The target was thioredoxin from an unclassified Chloroflexota bacterium.

Target sequence: MIELTQDNFNKFLSESELPVMVEFGAEWCVPCKRLEPELEKLASQWQNKMVLGHINVDQDADIAAQYMVMGVPTVILIKDGELKERVTGYKSLQSLMDIFGLYLD

Starting nanobody, numbered sequentially along the chain: EVQLVESGGGLVQPGGSLRLSCTTSTSVSSINAVGWYRQAPGKQRELVASILRDGRLYYADSMKGRFTISRDNARNTVFLEMNNLTTEDTAVYYCNAKKEVDPDVVFIYWGQGTQVTVSS

Modelled complex:
């Protein structure tokens, strides 16, 4: 997962030609640590179809607020500069594929 | 739902001190992390300090040991002691709590904020 911060987030979104999936989490967040292996598997299966990034909500609270993130983990998908889908809480790989697969070419 | 009420802000001269309080509507010992953030006019909200349920403390590097976070479980209150204040510390200070609601999600709560103004 690519680490995104207030300093690189907007540039990263504007430069990406692929859908961008962003996980909002925290280092001490137990369900976030359960989700990360599922997201790594998802990124492997969707190689070259999307880009996976991570935002630390303790360090970058304004980005989390901008996207109205009220819980962690939260995963969003941004395509063509637009928020297409979000989920909050731990999700299995199959659930992630079912939810987000609709937005990939 | 966790409600957070900040108090203790106000006007102070450079070099002065303030103590901020954040009172939680639920037992503070059950909250995974409670912290203070601040937002100066025209700037991004930044972490000031955080205290985890297990007692670990985190401070932003810019505070340079001038700020101390502490917790009083009996009063359900988290404090931020701010010393040697400068005009650059002028901001709205927000309390933030992160609490596990079930095994799959940790929810994030914000207070309304308290103004700290450092001016001669």
């Amino acid at each position: 997962m690519i680490e995104l911060t207030q300093d690189n987030f907007n540039k990263f979104l504007s430069e990406s030609e692929l859908p961008v999936m962003v996980e909002f989490g925290a280092e001490w967040c137990v369900p976030c640590k359960r989700l990360e292996p599922e997201l790594e598997k998802l990124a492997s299966q969707w190689q070259n179809k999307m880009v996976l990034g991570h935002i630390n909500v303790d360090q970058d609270a304004d980005i989390a607020a901008q996207y109205m993130v009220m819980g962690v983990p939260t995963v969003i998908l941004i395509k063509d500069g637009e928020l297409k889908e979000r989920v909050t809480g731990y999700k299995s790989l199959q659930s992630l594929m079912d939810i987000f697969g609709l937005y990939l070419d | 739902e966790v409600q957070l009420v900040e108090s203790g802000g106000g006007l102070v001269q450079p070099g002065g001190s303030l103590r901020l309080s954040c009172t939680t509507s639920t037992s503070v010992s059950s909250i995974n992390a409670v912290g203070w953030y601040r937002q100066a006019p025209g700037k991004q909200r930044e972490l000031v300090a955080s205290i985890l349920r297990d007692g670990r403390l985190y401070y932003a590097d810019s505070m340079k040991g001038r700020f101390t976070i502490s917790r009083d479980n009996a009063r359900n209150t988290v404090f931020l002691e701010m010393n040697n204040l400068t005009t650059e510390d002028t901001a709205v200070y927000y309390c933030n709590a992160k609490k596990e609601v079930d095994p799959d999600v940790v929810f994030i709560y914000w207070g309304q904020g308290t103004q700290v103004t450092v001016s001669s």

All structures and binding effects here were predicted by evaluating computer-modelled interfaces, and none was measured.

## Design 1: Tyr58Asn

The binder's Tyr58, in CDR2, had no persistent contact with the target. Compared with the starting nanobody, the Tyr58Asn variant was predicted to bind tighter, and it became the baseline. Asn58 also stayed clear of the target, while the binder's framework Gln44 gained a hydrogen bond to target Gln6. Any benefit was probably indirect.

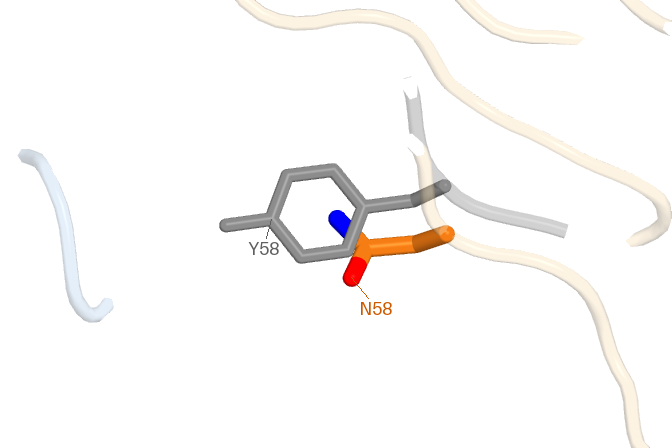
Tyr58Asn, with the old side chain gray and the new one orange; target residues, blue in these close-ups, are too distant to appear here. These views use one predicted model apiece and draw its polar contacts as dashes; the discussion ignores those that don't recur across predictions.

## Design 2: Val106Phe

Val106, in the binder's CDR3, lay against target Trp28, Pro31 and Val72 and shared a backbone hydrogen bond with Val72. With Val106Phe, the binder ended up with weaker predicted binding. The phenylalanine kept the hydrogen bond but traded packing against Val72 for target Cys29, and binder Gln44 left target Asp62. The ring may have been too bulky to sit as valine had.

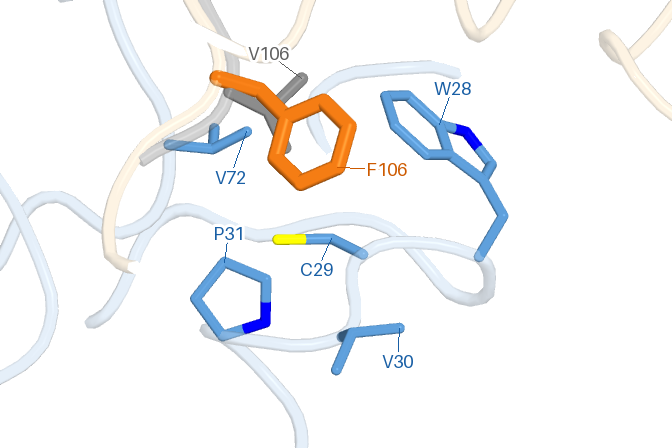
Val106Phe beside target Trp28, Cys29, Pro31 and Val72.

## Design 3: Asn32Arg

The binder's Asn32, in CDR1, rested against target Trp28. Once Asn32Arg was made, the binder was expected to bind far worse than the baseline. The arginine only grazed Trp28, binder Ala33 lost that ring, and binder Lys98 lost target Val57. The long, charged side chain probably disturbed the packing around the tryptophan.

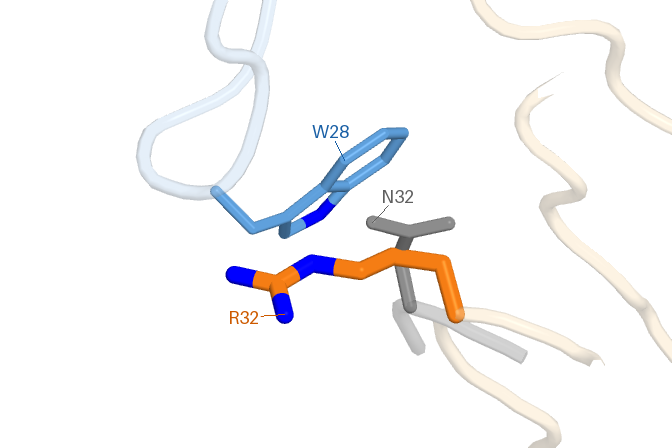
Asn32Arg beside target Trp28.

## Design 4: Val105Gly

Val105, in the binder's CDR3, covered target Gly71 and Gly89. Val105Gly was predicted to be detrimental to binding. The glycine made only glancing contact with target Pro31, Val72 and Pro73. Target glycines leave backbone exposed for a partner's side chain to cover, so the replacement likely sacrificed that cover and may have loosened the binder's loop.

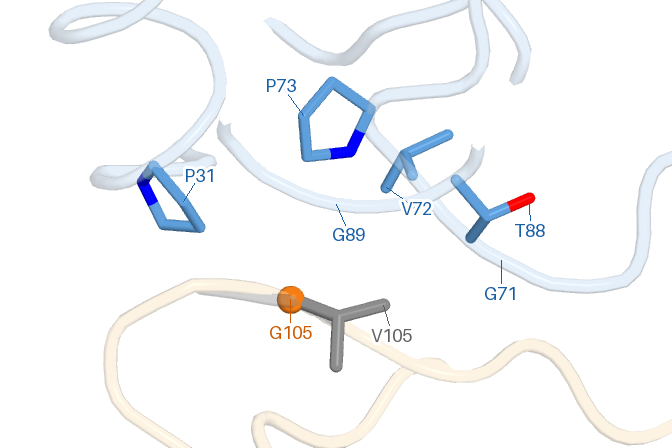
Val105Gly among target Pro31, Gly71, Val72, Pro73 and Gly89.

## Design 5: Leu52Ser

The binder's Leu52, in CDR2, leaned on target Trp28. Against the baseline, the Leu52Ser variant bound more weakly in the prediction. Serine made no lasting target contact, and binder Asn32 and Ala33 also came away from Trp28. A short, polar side chain apparently could not replace leucine's nonpolar surface against the indole ring.

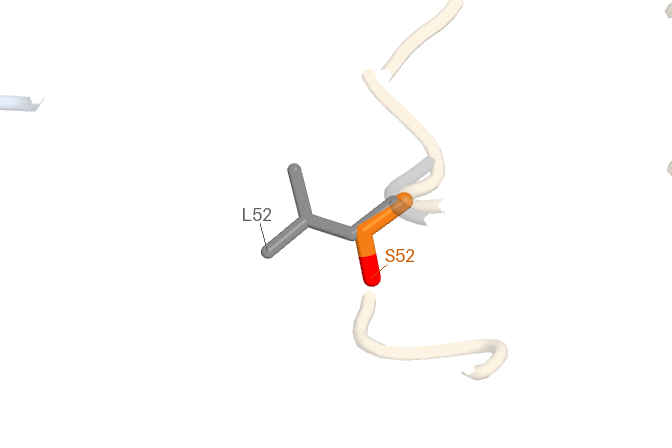
Leu52Ser, with the old binder laid onto the new pose and no target residue near enough to draw.

## Design 6: Ile108Met

Ile108, in the binder's CDR3, touched target Val57 and Met70 and formed a backbone hydrogen bond with Met70. With Ile108Met, modelled binding came out worse. Methionine retained these contacts, but the binder lost hydrogen bonds from Tyr37 to the target's Asp58 backbone and from Gln44 to target Gln6, along with Lys98's contact with target Val57. The flexible, unbranched side chain may have seated the binder differently.

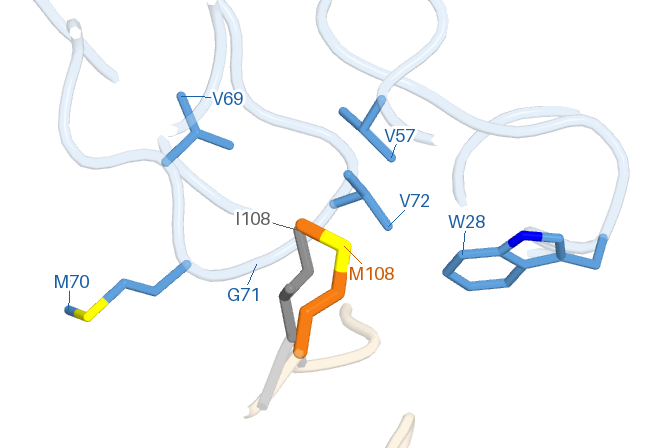
Ile108Met near target Val57, Val69, Met70 and Val72.

## Design 7: Val106Gly

This replacement removed the binder side chain that met target Trp28, Pro31 and Val72. With Val106Gly in place, the binder was predicted to bind far worse. Only the backbone hydrogen bond to Val72 survived at this position. Binder Glu100 gained contacts with target Trp28 and Val30, while binder Leu52 lost Trp28 and Lys98 lost target Val57. Added loop flexibility may have allowed an unfavorable rearrangement.

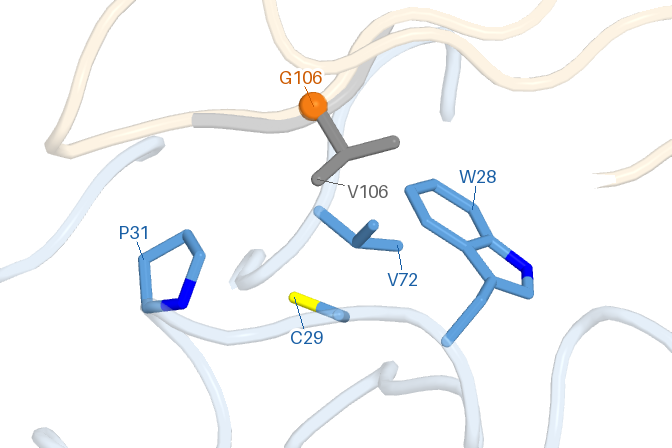
Val106Gly facing target Trp28, Cys29, Pro31 and Val72.

## Design 8: Val106Thr

Threonine kept the branched shape of binder Val106, nestled among target Trp28, Pro31 and Val72, but exchanged a methyl for a hydroxyl. Val106Thr was predicted to be highly detrimental. Thr106 held Trp28 and the backbone bond but no longer packed against Pro31 or Val72. Binder Asn32 and Ala33 also lost Trp28, so the cost may have come from a shift extending beyond this position.

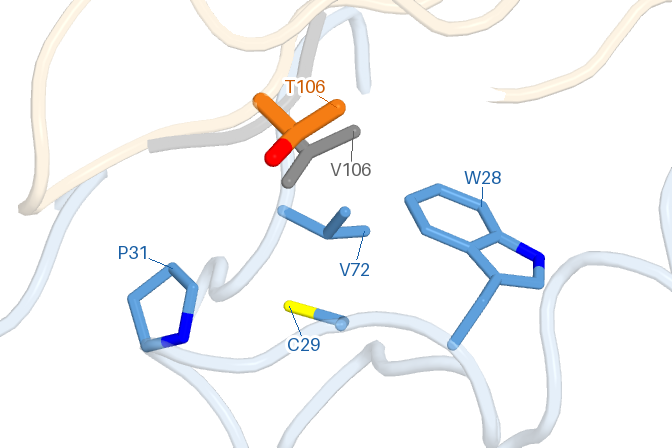
Val106Thr next to target Trp28, Cys29, Pro31 and Val72.

## Design 9: Ile108Arg

Here a charged residue replaced binder Ile108, the neighbor of target Val57 and Met70. The Ile108Arg variant was computed to bind much more weakly than the baseline. Arginine kept Val57 and the backbone bond and added a hydrogen bond to the target's Val69 backbone. However, it lost packing against Met70, and binder Asn32 and Ala33 left target Trp28. The new bond probably could not repay placing a charge in a nonpolar patch.

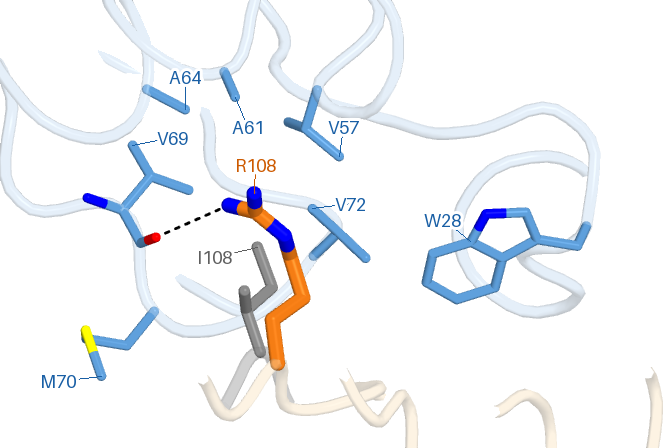
Ile108Arg among target Val57, Ala61, Val69 and Met70.

## Design 10: Val106Ser

Serine offered a small, polar substitute for binder Val106, which contacted target Trp28, Pro31 and Val72. With Val106Ser, predicted binding ended up about as good as before, and the baseline stayed. Like threonine, serine retained only Trp28 and the backbone bond, but the rest of the interface held. Lost packing against Pro31 and Val72 therefore could not alone explain the earlier declines, and why serine disturbed less was unclear.

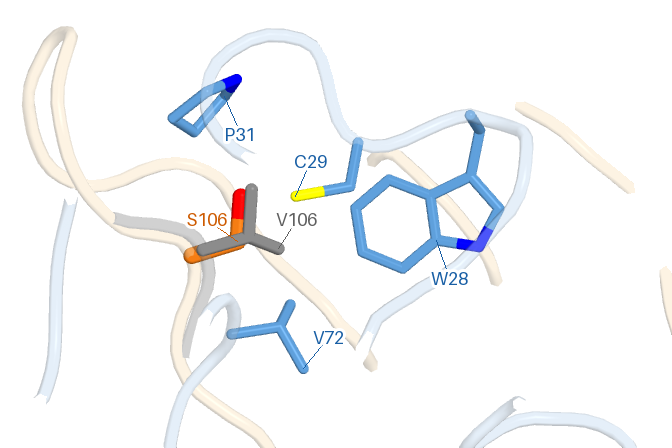
Val106Ser alongside target Trp28, Cys29, Pro31 and Val72.

## Design 11: Ile108Val

This replacement trimmed one carbon from binder Ile108, which reached target Val57 and Met70. Once Ile108Val was made, the binder was expected to bind far worse. Valine preserved both packing and the backbone bond with Met70 but fell short of Val57. Isoleucine's extra reach seemed to matter, although the drop was large for so small a change in contacts.

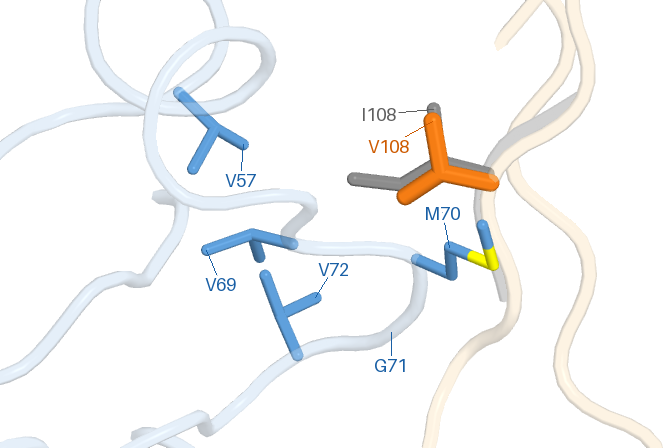
Ile108Val near target Val57, Met70 and Gly71.

## Design 12: Ile108Trp

A large aromatic residue took the place of binder Ile108 against target Val57 and Met70. Ile108Trp was predicted to harm binding greatly. Tryptophan spread across target Val57 and Val69 through Val72, and binder Phe107 gained target Thr88. Meanwhile, binder Asn32 and Ala33 lost target Trp28, and binder Tyr37 lost its bond to the target's Asp58 backbone. The added bulk probably displaced the binder.

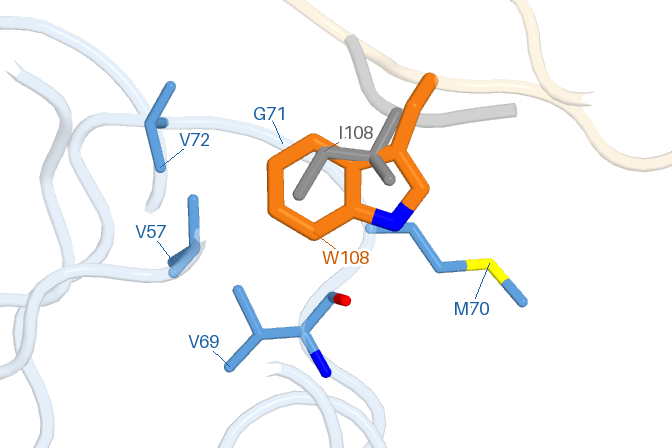
Ile108Trp against target Val57, Val69, Met70, Gly71 and Val72.

## Design 13: Leu52Ile

Binder Leu52, which lay against target Trp28, was exchanged for its isomer. The Leu52Ile variant and the baseline were predicted to bind about equally, so leucine stayed. Isoleucine maintained the Trp28 contact, and binder Tyr37 settled against target Asp58. Nonpolar bulk appeared more important here than the location of the branch.

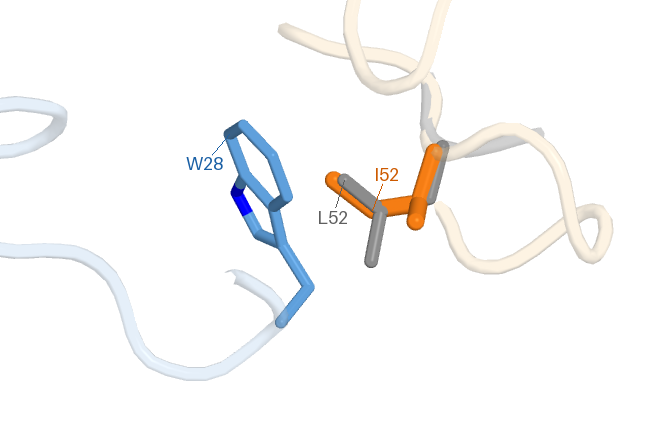
Leu52Ile beside target Trp28.

## Design 14: Ala33Val

The binder's Ala33, in CDR1, touched target Trp28. With Ala33Val, the binder ended up with better predicted binding, and this design became the baseline. Valine still contacted Trp28, and a slightly larger side chain may have fitted the ring more snugly. Binder Tyr37 also gained packing against target Asp58, but that had appeared in weaker designs too.

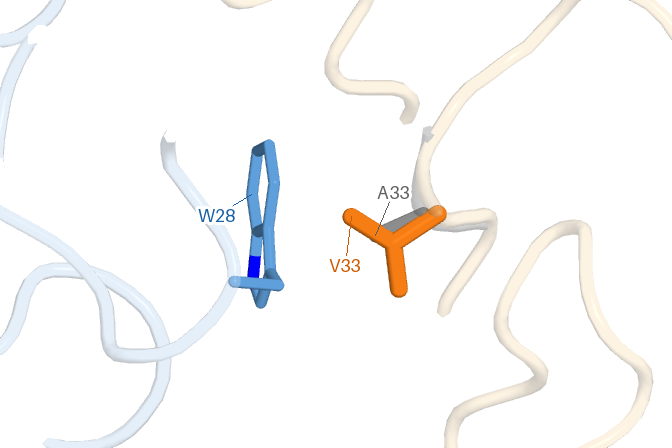
Ala33Val against target Trp28.

## Design 15: Lys98Tyr

Lys98, in the binder's CDR3, lay along target Trp28 and Val57 and formed a salt bridge with target Asp58. After Lys98Tyr, the binder was expected to bind worse. Tyrosine kept the packing but could not form the salt bridge, the likeliest source of the decline. Binder Asn32 also lost Trp28, and binder Gln44 lost its hydrogen bond to target Gln6 and its contact with target Asp62.

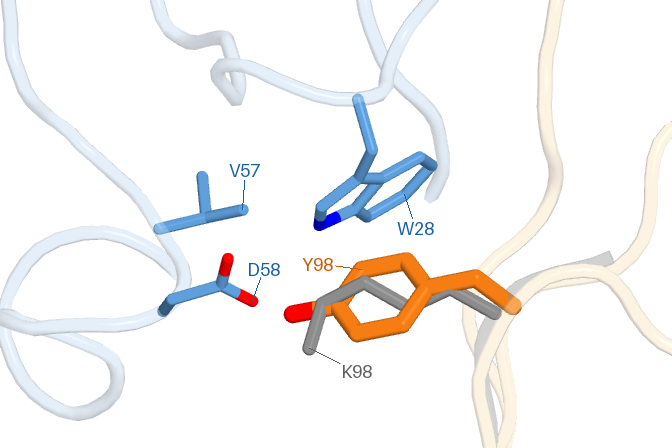
Lys98Tyr among target Trp28, Val57 and Asp58.

## Design 16: Pro103Leu

The binder's Pro103, in CDR3, hydrogen-bonded through its backbone to target Arg34. Pro103Leu was predicted to be roughly neutral and was not carried forward. Leucine made the same bond and added no contact. Because the interaction used the main chain, side-chain identity probably mattered little.

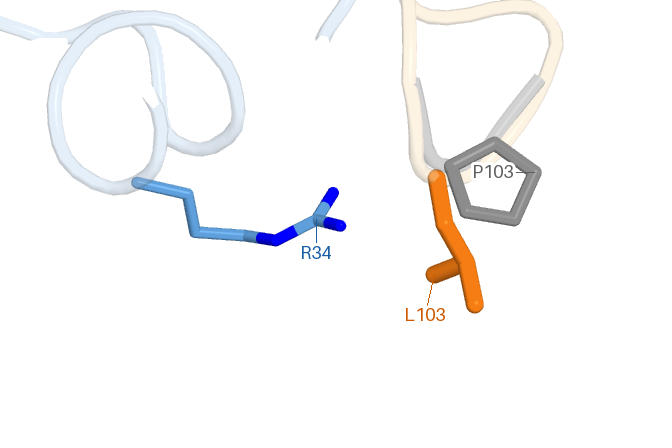
Pro103Leu near target Arg34.

## Design 17: Leu52Lys

This design put a positive charge at binder Leu52, next to target Trp28. Relative to the baseline, the Leu52Lys variant was computed to bind more weakly. Lysine still touched Trp28, so simple loss of contact was not the explanation. Its flexible, charged chain probably covered the ring less effectively than leucine or isoleucine.

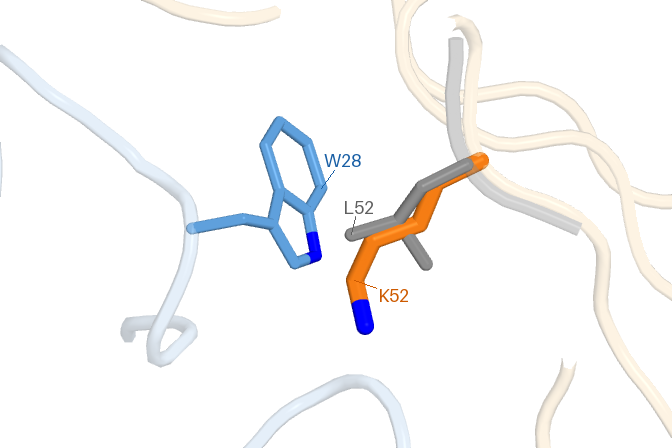
Leu52Lys next to target Trp28.

## Design 18: Phe107Leu

Phe107, in the binder's CDR3, only skimmed target Met70 and Gly71. With Phe107Leu, modelled binding came out better, and the design became the baseline. Leucine was just as peripheral, and binder Val105 lost its contact with Gly71. The contacts did not account for the gain, though a smaller side chain might have eased the loop's conformation.

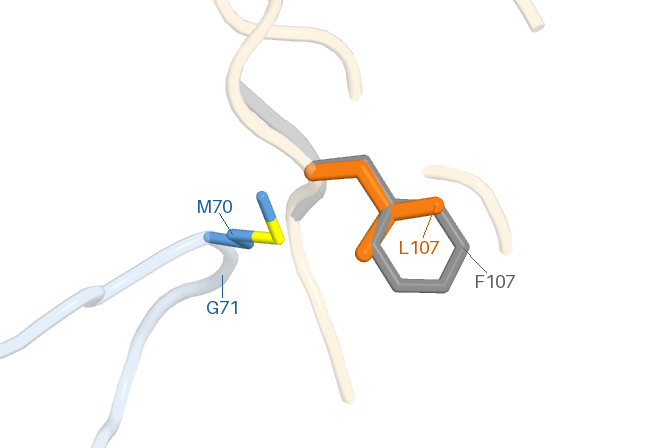
Phe107Leu near target Met70 and Gly71.

## Design 19: Val33Ser

Val33, introduced earlier in the binder's CDR1, sat against target Trp28. With Val33Ser made, the binder was predicted to bind about equally well, and valine was retained. Serine preserved the Trp28 contact. This argued against hydrophobicity as the source of valine's earlier benefit, since a small polar residue also served.

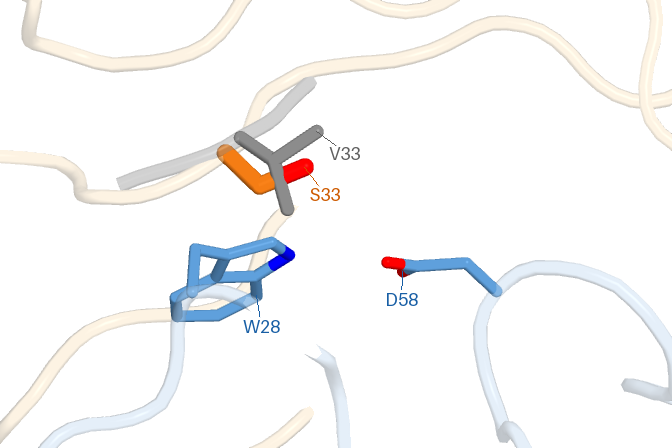
Val33Ser beside target Trp28 and Asp58.

## The final design and the target's preferences

The best design was design 18, carrying Ala33Val/Tyr58Asn/Phe107Leu. It was predicted to bind far better than the starting nanobody, and its interface was modelled with confidence.

Final sequence: EVQLVESGGGLVQPGGSLRLSCTTSTSVSSINVVGWYRQAPGKQRELVASILRDGRLNYADSMKGRFTISRDNARNTVFLEMNNLTTEDTAVYYCNAKKEVDPDVVLIYWGQGTQVTVSS

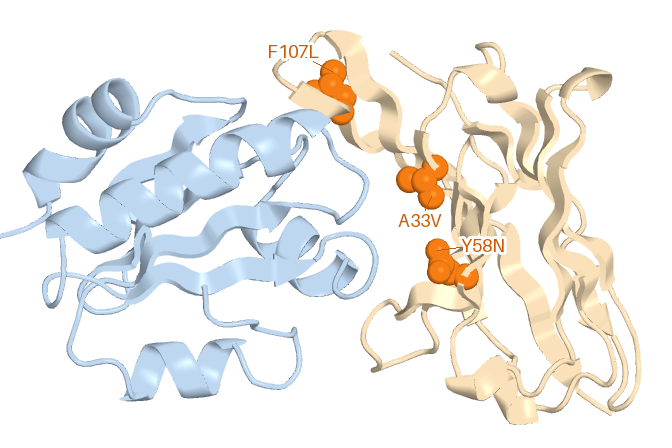
The final complex, with the target pale blue, the binder pale orange and the side chains that differ from the start as orange spheres.

The predictions favored a binder that surrounded target Trp28, using positions 32, 33, 52, 98 and 106. They preferred asparagine to arginine at 32, valine or serine at 33, and leucine or isoleucine at 52. Lysine suited 98, where it could both pack and pair with target Asp58.

The binder's CDR3 also anchored itself through backbone hydrogen bonds from positions 103, 104, 106 and 108 to target Arg34, Tyr90, Val72 and Met70, respectively. Position 108 was especially selective, with isoleucine favored over smaller, unbranched, aromatic and charged alternatives. Valine was preferred to glycine at 105, and only serine matched valine at 106. Binder Asp104, salt-bridged to target Arg34, and framework Tyr37, Gln44 and Trp110 contributed contacts but were never varied.

The predictions argued against glycine at binder positions 105 and 106, large rings at 106 and 108, and positive charge at 32, 52 and 108. New local contacts did not rescue designs that loosened the hold on target Trp28. The gains came from a small enlargement at binder position 33 and from smaller residues at 58 and 107, which had little or no contact with the target.